Biochemist: The target is a DUF1433 domain-containing protein from Paenibacillus, with this sequence: MPHAEKKEMVETATRLGQEYIKKHYNADFVVKDYQFIDPYIDSTVYLHGYIKGYEDIDISVAYNYKRKEINDVSGPDWFIDSRKP

The starting nanobody is: QWQLVESGGGLVQAGGSLRLSCTASGFISRILMTGWYRQTAGNEREWVAFIFRDGRTRYADSVEGRFTISRDNAKNTVYLQMNSLKPEDTAVYYCAALRGIPGTSEIEYYWGQGTPVTVSS

Predicted complex (target, then binder):
């Protein structure tokens, strides 16, 4: 994947990931870093970061850039269990 | 150093089954997927099956429907159940894990030593 396409996908993933965390967890997600999965295996970027006010936790958000949807959120049980529809 | 240890390979008749195990030597952060590659003599390694951090699974077309990957997080172990084995499945099977390097956009692979599987006709 060209570098310019990766940058644009990360910007989109960040916006959608932050909207998703706000909607389902009523929280402000701050992205610190990201990694792309090998595209031959899956079309996914993982965003990693924390929640404002809880800077010591590690939250990950998986974004499928072909389907343009958030696949999953991982993190400590107390945060994950707070999920709202 | 964090390591992957495979077991379960061997000789089996066509139509038979084997279960491969891959156990991690402890905890390491940011493992994004774990799974299996295989390699025949004179060829590049090809991916077989992966299970992702979020629990989704993917299979190569040649094994879909016959192989099942699963994970036991309490044991730090990933399994590959191989059913309906064919001679074409003969290969060295390598456990592999993809780690996201914290603070960067880089990834790295960790590899097991390989476990040979021979399927006789």

Structural biologist: The structures and binding effects we discuss all come from prediction, so they are plausible estimates rather than measurements.

Biochemist: Numbering each chain sequentially, what does G100->P do in the binder's CDR3?

Structural biologist: G100 only grazes target Q35. With proline, predicted affinity falls sharply, and the mutant cannot be placed on the target with confidence. Proline restricts the backbone, so the loop may need a shape that glycine allows. The starting design remains our template, the best so far.

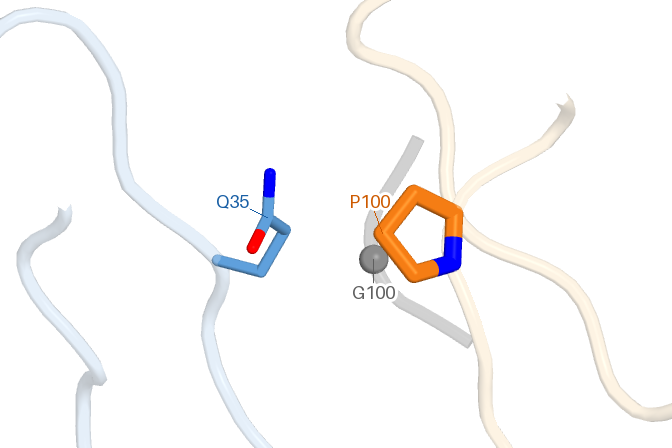
G100->P overlaid on the earlier pose near target Q35, with the old side chain gray, the new one orange and the target blue. In every panel, a dashed line is a polar contact in that particular model; some don't hold up in repeat predictions, and the text doesn't count them.

Biochemist: What about R56->Q in CDR2?

Structural biologist: R56 forms a salt bridge with target D42. Predicted affinity is lower for the mutant. Glutamine merely brushes target N71, and losing the charge pair probably explains the cost in this template.

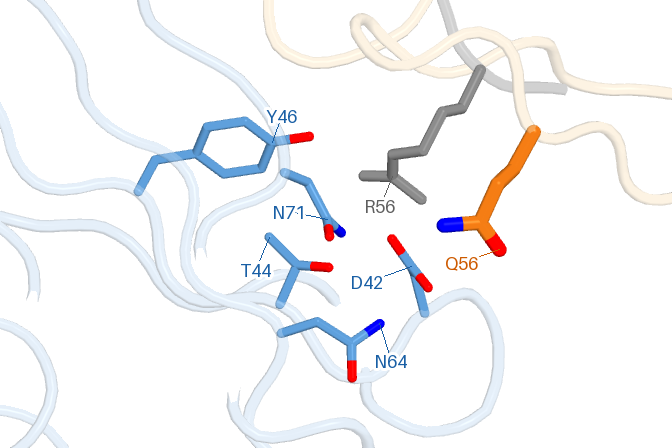
R56->Q with target D42, N64 and N71.

Biochemist: And D54->N, in the same loop?

Structural biologist: D54 lies against target D72. This mutation is computed to be favorable, so it becomes the template. Asparagine keeps that contact and adds a hydrogen bond to the backbone of target N71, although binder F52 loses touch with target I41. Removing a negative charge beside another probably helps, as may the amide's ability to donate a hydrogen bond.

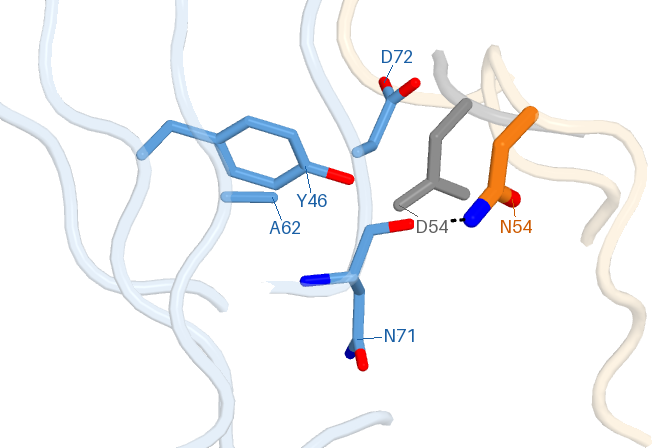
D54->N beside target N71 and D72.

Biochemist: How does R58->Y fare, further along CDR2?

Structural biologist: In the template, R58 hydrogen-bonds to the backbone of target I41 and pairs with target D42. Predicted binding is greatly reduced. Tyrosine rests on I41 but makes neither polar interaction, and binder F52 regains contact with I41 while binder W47 loses it. Ring packing seems a poor substitute for the polar contacts.

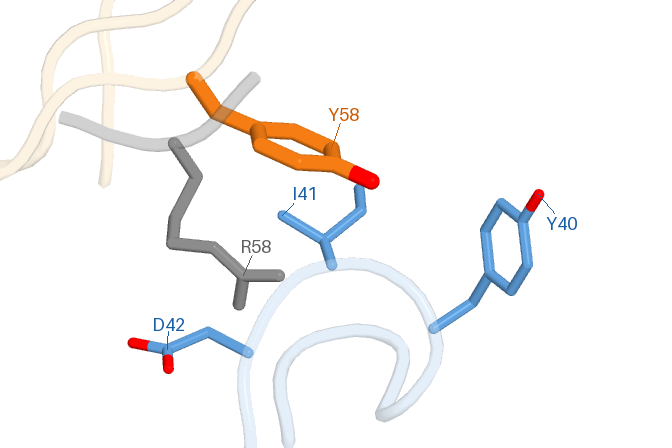
R58->Y with target Y40, I41 and D42.

Biochemist: What happens in CDR1 with R30->Y?

Structural biologist: R30 makes salt bridges to target D33 and D58 and leans on target H48. Predicted affinity is far lower, and no reliable pose emerges. I therefore can't describe tyrosine's contacts, but a neutral ring presumably cannot replace a positive charge between those carboxylates.

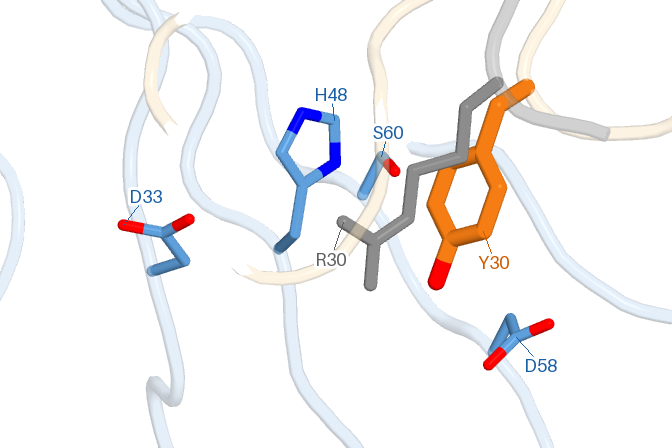
R30->Y near target D33, H48 and D58.

Biochemist: Back at position 58, what does R58->F give?

Structural biologist: It replaces the same arginine that engages the target's I41 backbone and D42, and it is computed to be strongly unfavorable. Phenylalanine simply sits against I41, while binder N54 loses its hydrogen bond to target N71. Both aromatic mutants behave alike, suggesting that the trouble is lost polar bonding or ring bulk, rather than tyrosine's hydroxyl.

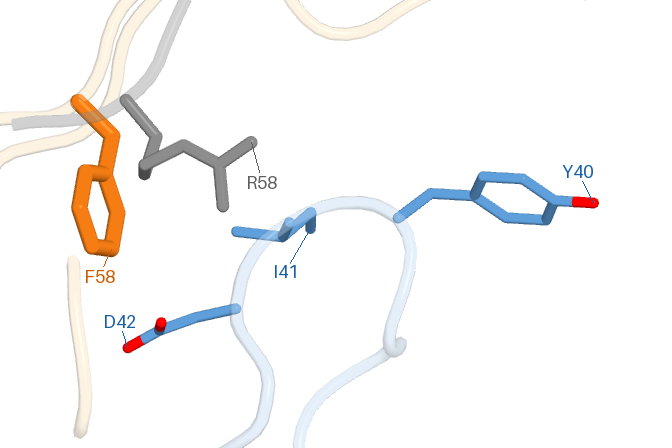
R58->F alongside target Y40, I41 and D42.

Biochemist: And R53->Q in CDR2?

Structural biologist: R53 lies on target Y46, forms a salt bridge with D72 and hydrogen-bonds to S74. Predicted binding is essentially unchanged, and the template keeps arginine. Glutamine preserves the S74 bond. Elsewhere, binder N54 gains a backbone hydrogen bond to target D72, while binder L32 and M33 lose contact with target I37 and I41, respectively. The salt bridge appears dispensable when a flexible polar side chain remains.

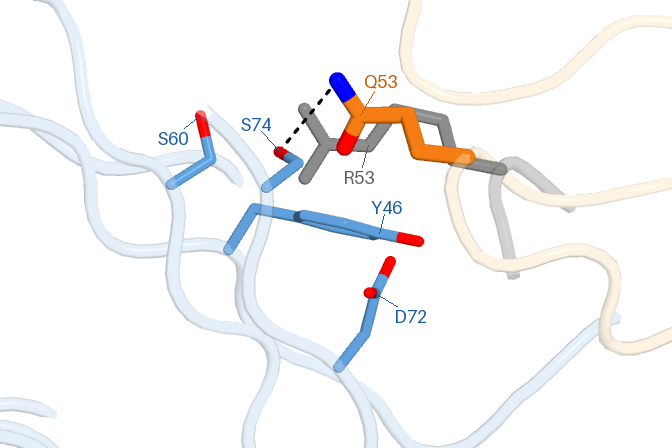
R53->Q among target Y46, S60, D72 and S74.

Biochemist: What about shortening a CDR1 side chain with L32->V?

Structural biologist: L32 nestles against target I37 and Y46. Predicted affinity falls steeply. Yet valine touches both residues and adds a backbone hydrogen bond to Y46, while binder R53 shifts its packing from Y46 to target S74. These contacts don't explain so large a loss.

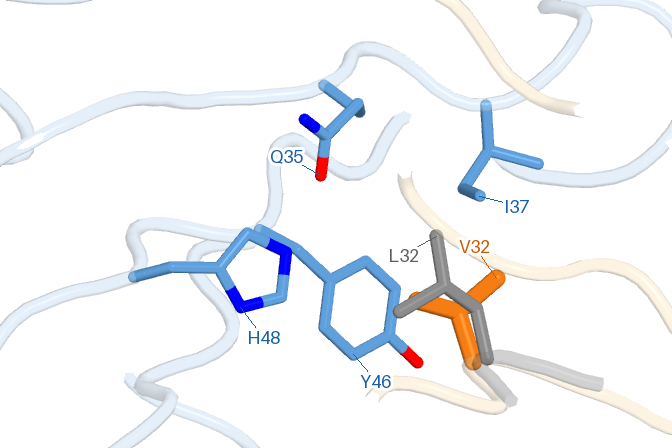
L32->V with target Q35, I37, Y46 and H48.

Biochemist: How does G100->P behave now that the template carries N54?

Structural biologist: The glycine still has only a glancing contact with target Q35. Proline is again expected to reduce affinity severely. Once more the pose is uncertain, consistent with a backbone constraint that the CDR2 mutation does nothing to relieve.

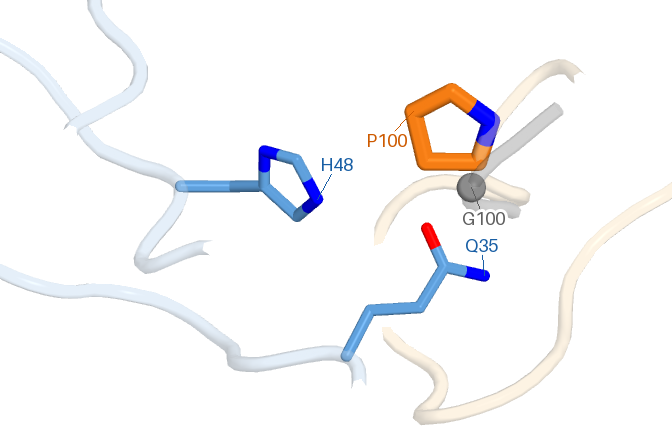
G100->P near target Q35 and H48.

Biochemist: What does N54->Y do?

Structural biologist: N54 bonds to the backbone of target N71 and touches D72. With tyrosine, predicted affinity is lower. The ring contacts target A62, N71 and D72 and hydrogen-bonds to N71, but binder R53 leaves target Y46, and binder R56 ends up near the positive target R67. The larger residue may disturb its neighbors enough to outweigh its added packing.

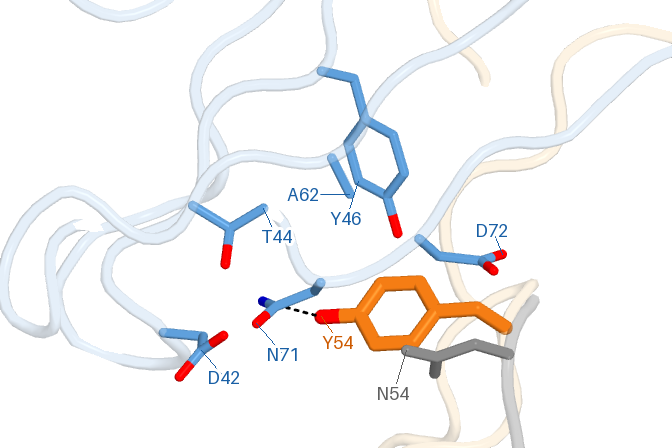
N54->Y with target Y46, A62, N71 and D72.

Biochemist: And R58->T?

Structural biologist: Arginine here provides the hydrogen bond to the target's I41 backbone and the salt bridge to D42. Predicted binding is about the same, so the template stays. Threonine keeps the hydrogen bond without the salt bridge. Taken with the aromatic mutants, this suggests that the bond, or avoiding a bulky ring, matters more than the charge.

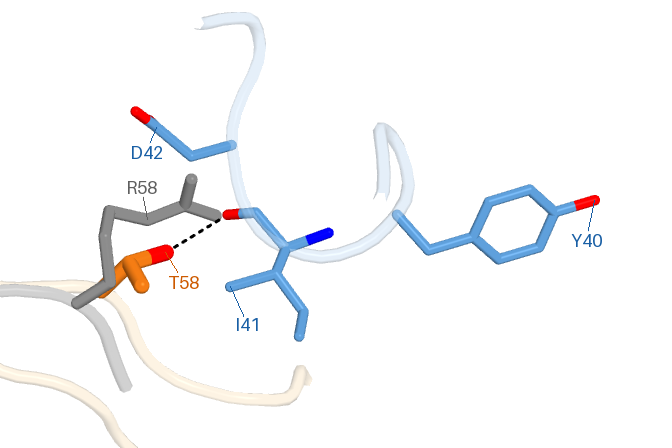
R58->T next to target Y40, I41 and D42.

Biochemist: What comes of T104->L in CDR3?

Structural biologist: T104 makes a backbone hydrogen bond to target Q35. The mutation is computed to be unfavorable. Leucine retains that bond, so the contacts offer no explanation. Perhaps the smaller, polar threonine better suits the loop's shape or its exposure to water.

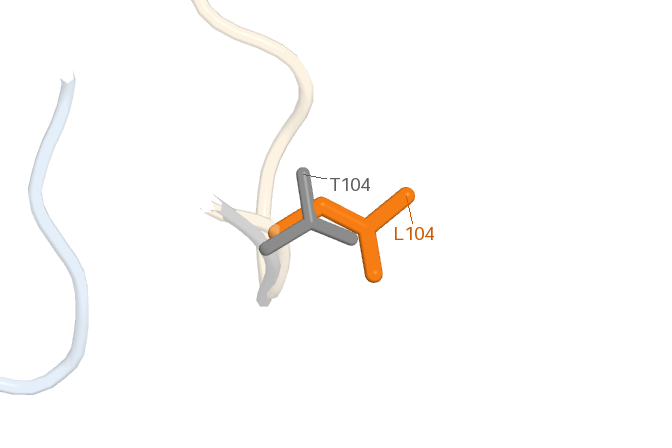
T104->L, with no target residue close enough to be drawn.

Biochemist: How about M33->A in CDR1?

Structural biologist: M33 touches the hydrophobic target residues I37 and I41. Predicted affinity rises, and this mutant becomes the template. Alanine has no persistent target contact, but binder W47 now meets target Y40, and binder F52 reaches I37. Trimming the methionine may let those neighbors settle against the target.

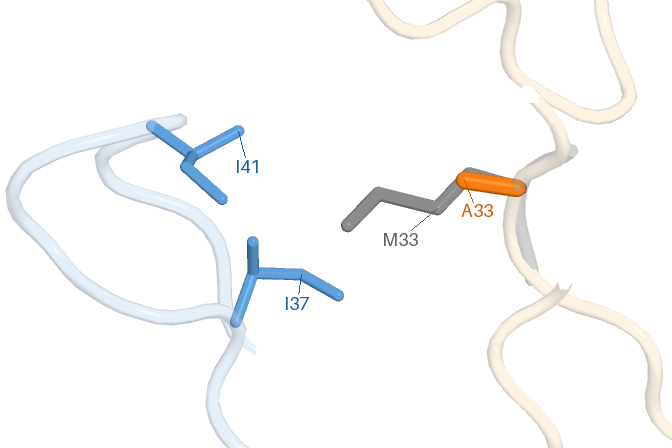
M33->A with target I37 and I41.

Biochemist: What does R30->H do on that template?

Structural biologist: R30 still bridges target D33 and D58 while resting on H48. Predicted binding is reduced. Histidine keeps the H48 contact and hydrogen-bonds to D58, but both salt bridges disappear. It is shorter and mostly neutral, so, like the tyrosine mutant, it points to a need for positive charge and reach.

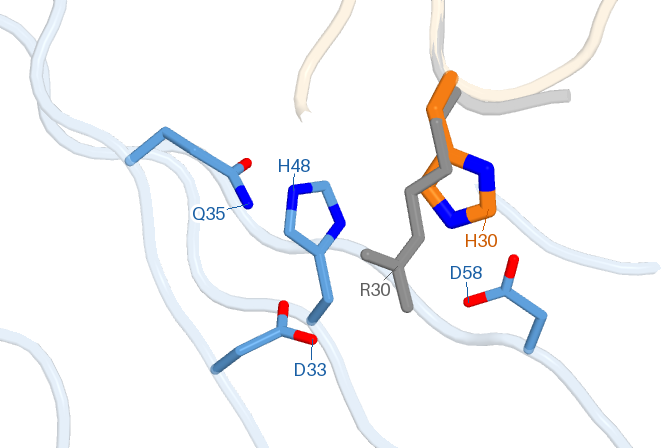
R30->H among target D33, Q35, H48 and D58.

Biochemist: And F52->L in CDR2?

Structural biologist: F52 lies against target I37 and D42. Leucine is expected to enhance affinity, and it joins N54 and A33 in the template. It keeps only the D42 contact, while binder L98 meets target I37 and the binder's framework Y37 hydrogen-bonds to target Y40. In exchange, binder L32 leaves target I37, W47 leaves target I41, N54 loses its bond to target N71, and R56 comes near target R67. The smaller side chain may allow a better overall fit, though no single contact can be credited.

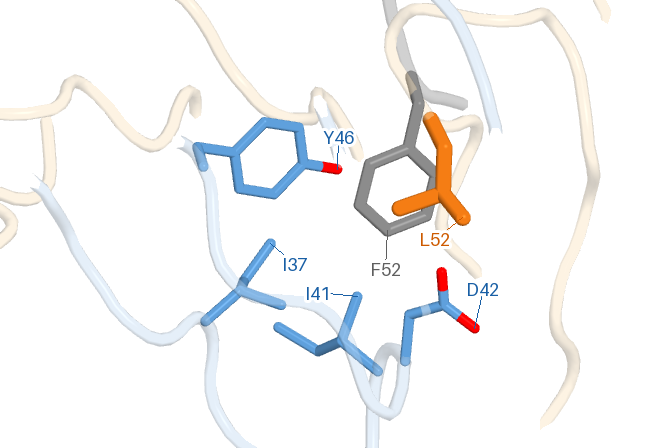
F52->L with target I37, I41, D42 and Y46.

Biochemist: What happens with L98->W in CDR3?

Structural biologist: L98 rests on target I37. Predicted affinity is much lower with tryptophan. It spreads across target I37, D38 and I41, but the hydrogen bonds from binder Y37 to target Y40 and from binder Y109 to target D38 are lost. The large ring probably crowds out those polar interactions.

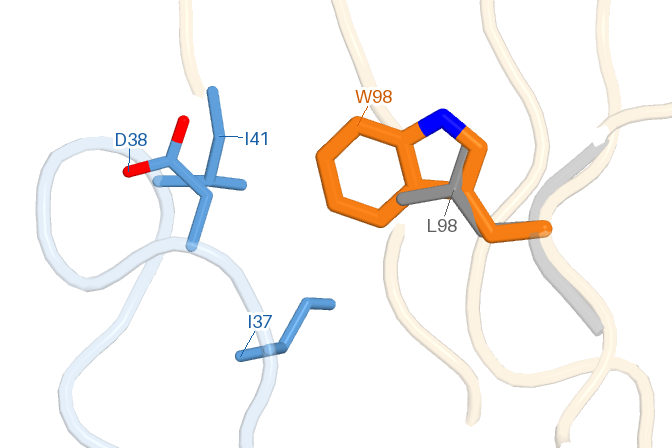
L98->W beside target I37, D38 and I41.

Biochemist: What about R53->Y?

Structural biologist: In this template, R53 contacts target Y46 and S74, hydrogen-bonds to both the side chain and backbone of S60, and pairs with D72. The mutation is computed to be highly unfavorable. Tyrosine keeps the packing but none of the polar bonds. Since glutamine kept a hydrogen bond and was tolerated in an earlier template, flexible hydrogen bonding may count for more here than charge.

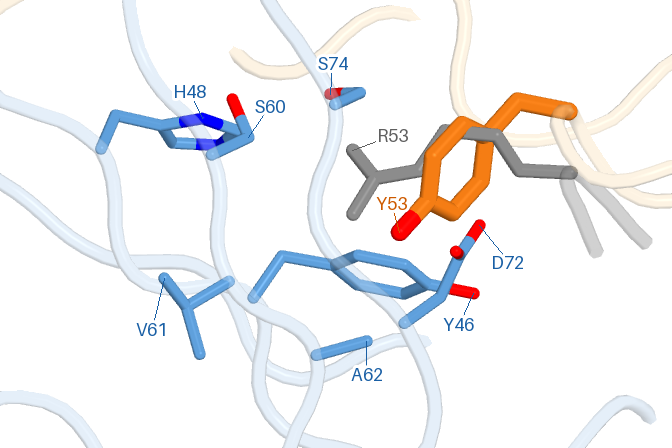
R53->Y with target Y46, S60, D72 and S74.

Biochemist: How does R56->Q fare on the current template?

Structural biologist: R56 still pairs with target D42, but now also sits near target R67. Predicted binding is roughly unchanged, and arginine stays. Glutamine makes only faint contact with R67. Relief of the repulsion may now offset the lost salt bridge, which would explain why the same mutation is unfavorable in the starting design.

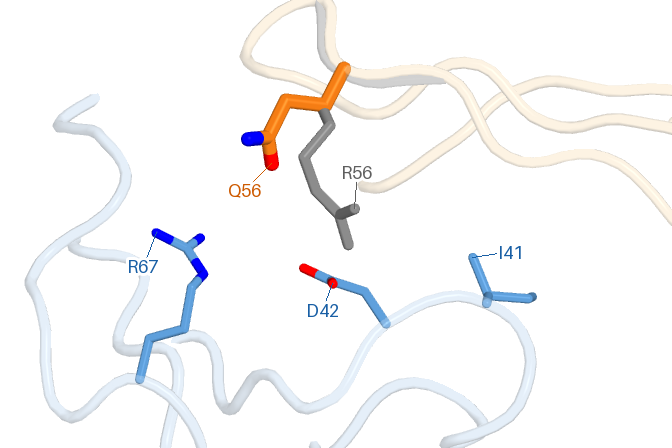
R56->Q near target I41, D42 and R67.

Biochemist: And S29->N in CDR1?

Structural biologist: S29 scarcely reaches target D58. Predicted affinity holds about level, so the mutation is not carried forward. Asparagine does form a hydrogen bond to D58, but that may merely replace bonds to water.

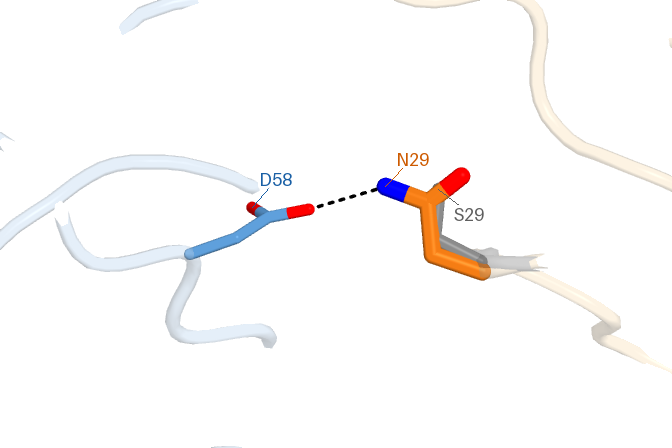
S29->N beside target D58.

Biochemist: Which design comes out best overall?

Structural biologist: The one carrying M33->A, F52->L and D54->N. Its predicted affinity is far higher than the starting design's, and its interface is modelled with confidence. Its sequence is: QWQLVESGGGLVQAGGSLRLSCTASGFISRILATGWYRQTAGNEREWVAFILRNGRTRYADSVEGRFTISRDNAKNTVYLQMNSLKPEDTAVYYCAALRGIPGTSEIEYYWGQGTPVTVSS

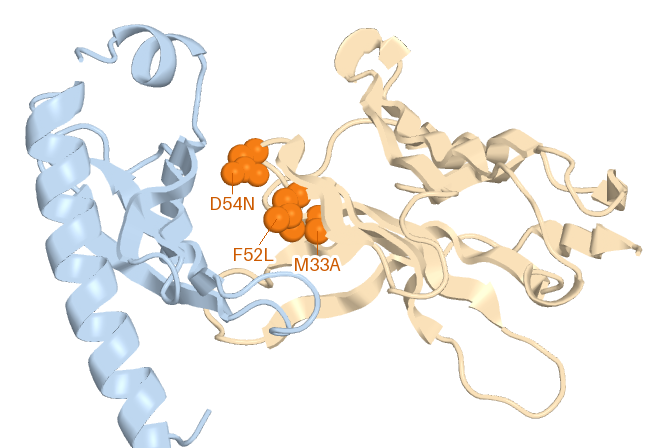
The whole final complex, with the target pale blue, the binder pale orange and the side chains that differ from the start as orange spheres.

Biochemist: So what does this target want from a binder?

Structural biologist: The predictions favor polar anchors around a compact hydrophobic contact. Binder position 30 does best with arginine, spanning target D33 and D58. Position 53 favors a flexible hydrogen-bonding side chain near target S60 and S74, and position 58 one that can bond to the target's I41 backbone. Beside target D72, a small neutral amide at 54 is preferred to an acid or a ring. The value of R56's salt bridge to target D42 seems to depend on how close target R67 lies.

Against target I37, Y40, I41 and Y46, the favored design uses binder L98, W47, F50 and L32, with alanine at 33 and leucine at 52 apparently leaving room for a good fit. Binder Y37 and Y109 add hydrogen bonds to target Y40 and D38. CDR3 holds target D33 and Q35 through backbone bonds from I101, G103 and T104, and does better with glycine kept at 100 and threonine at 104.

The predictions argue against proline at 100, valine at 32, leucine at 104, and the aromatic replacements tried at 30, 53, 54, 58 and 98, even where a ring touches more of the target.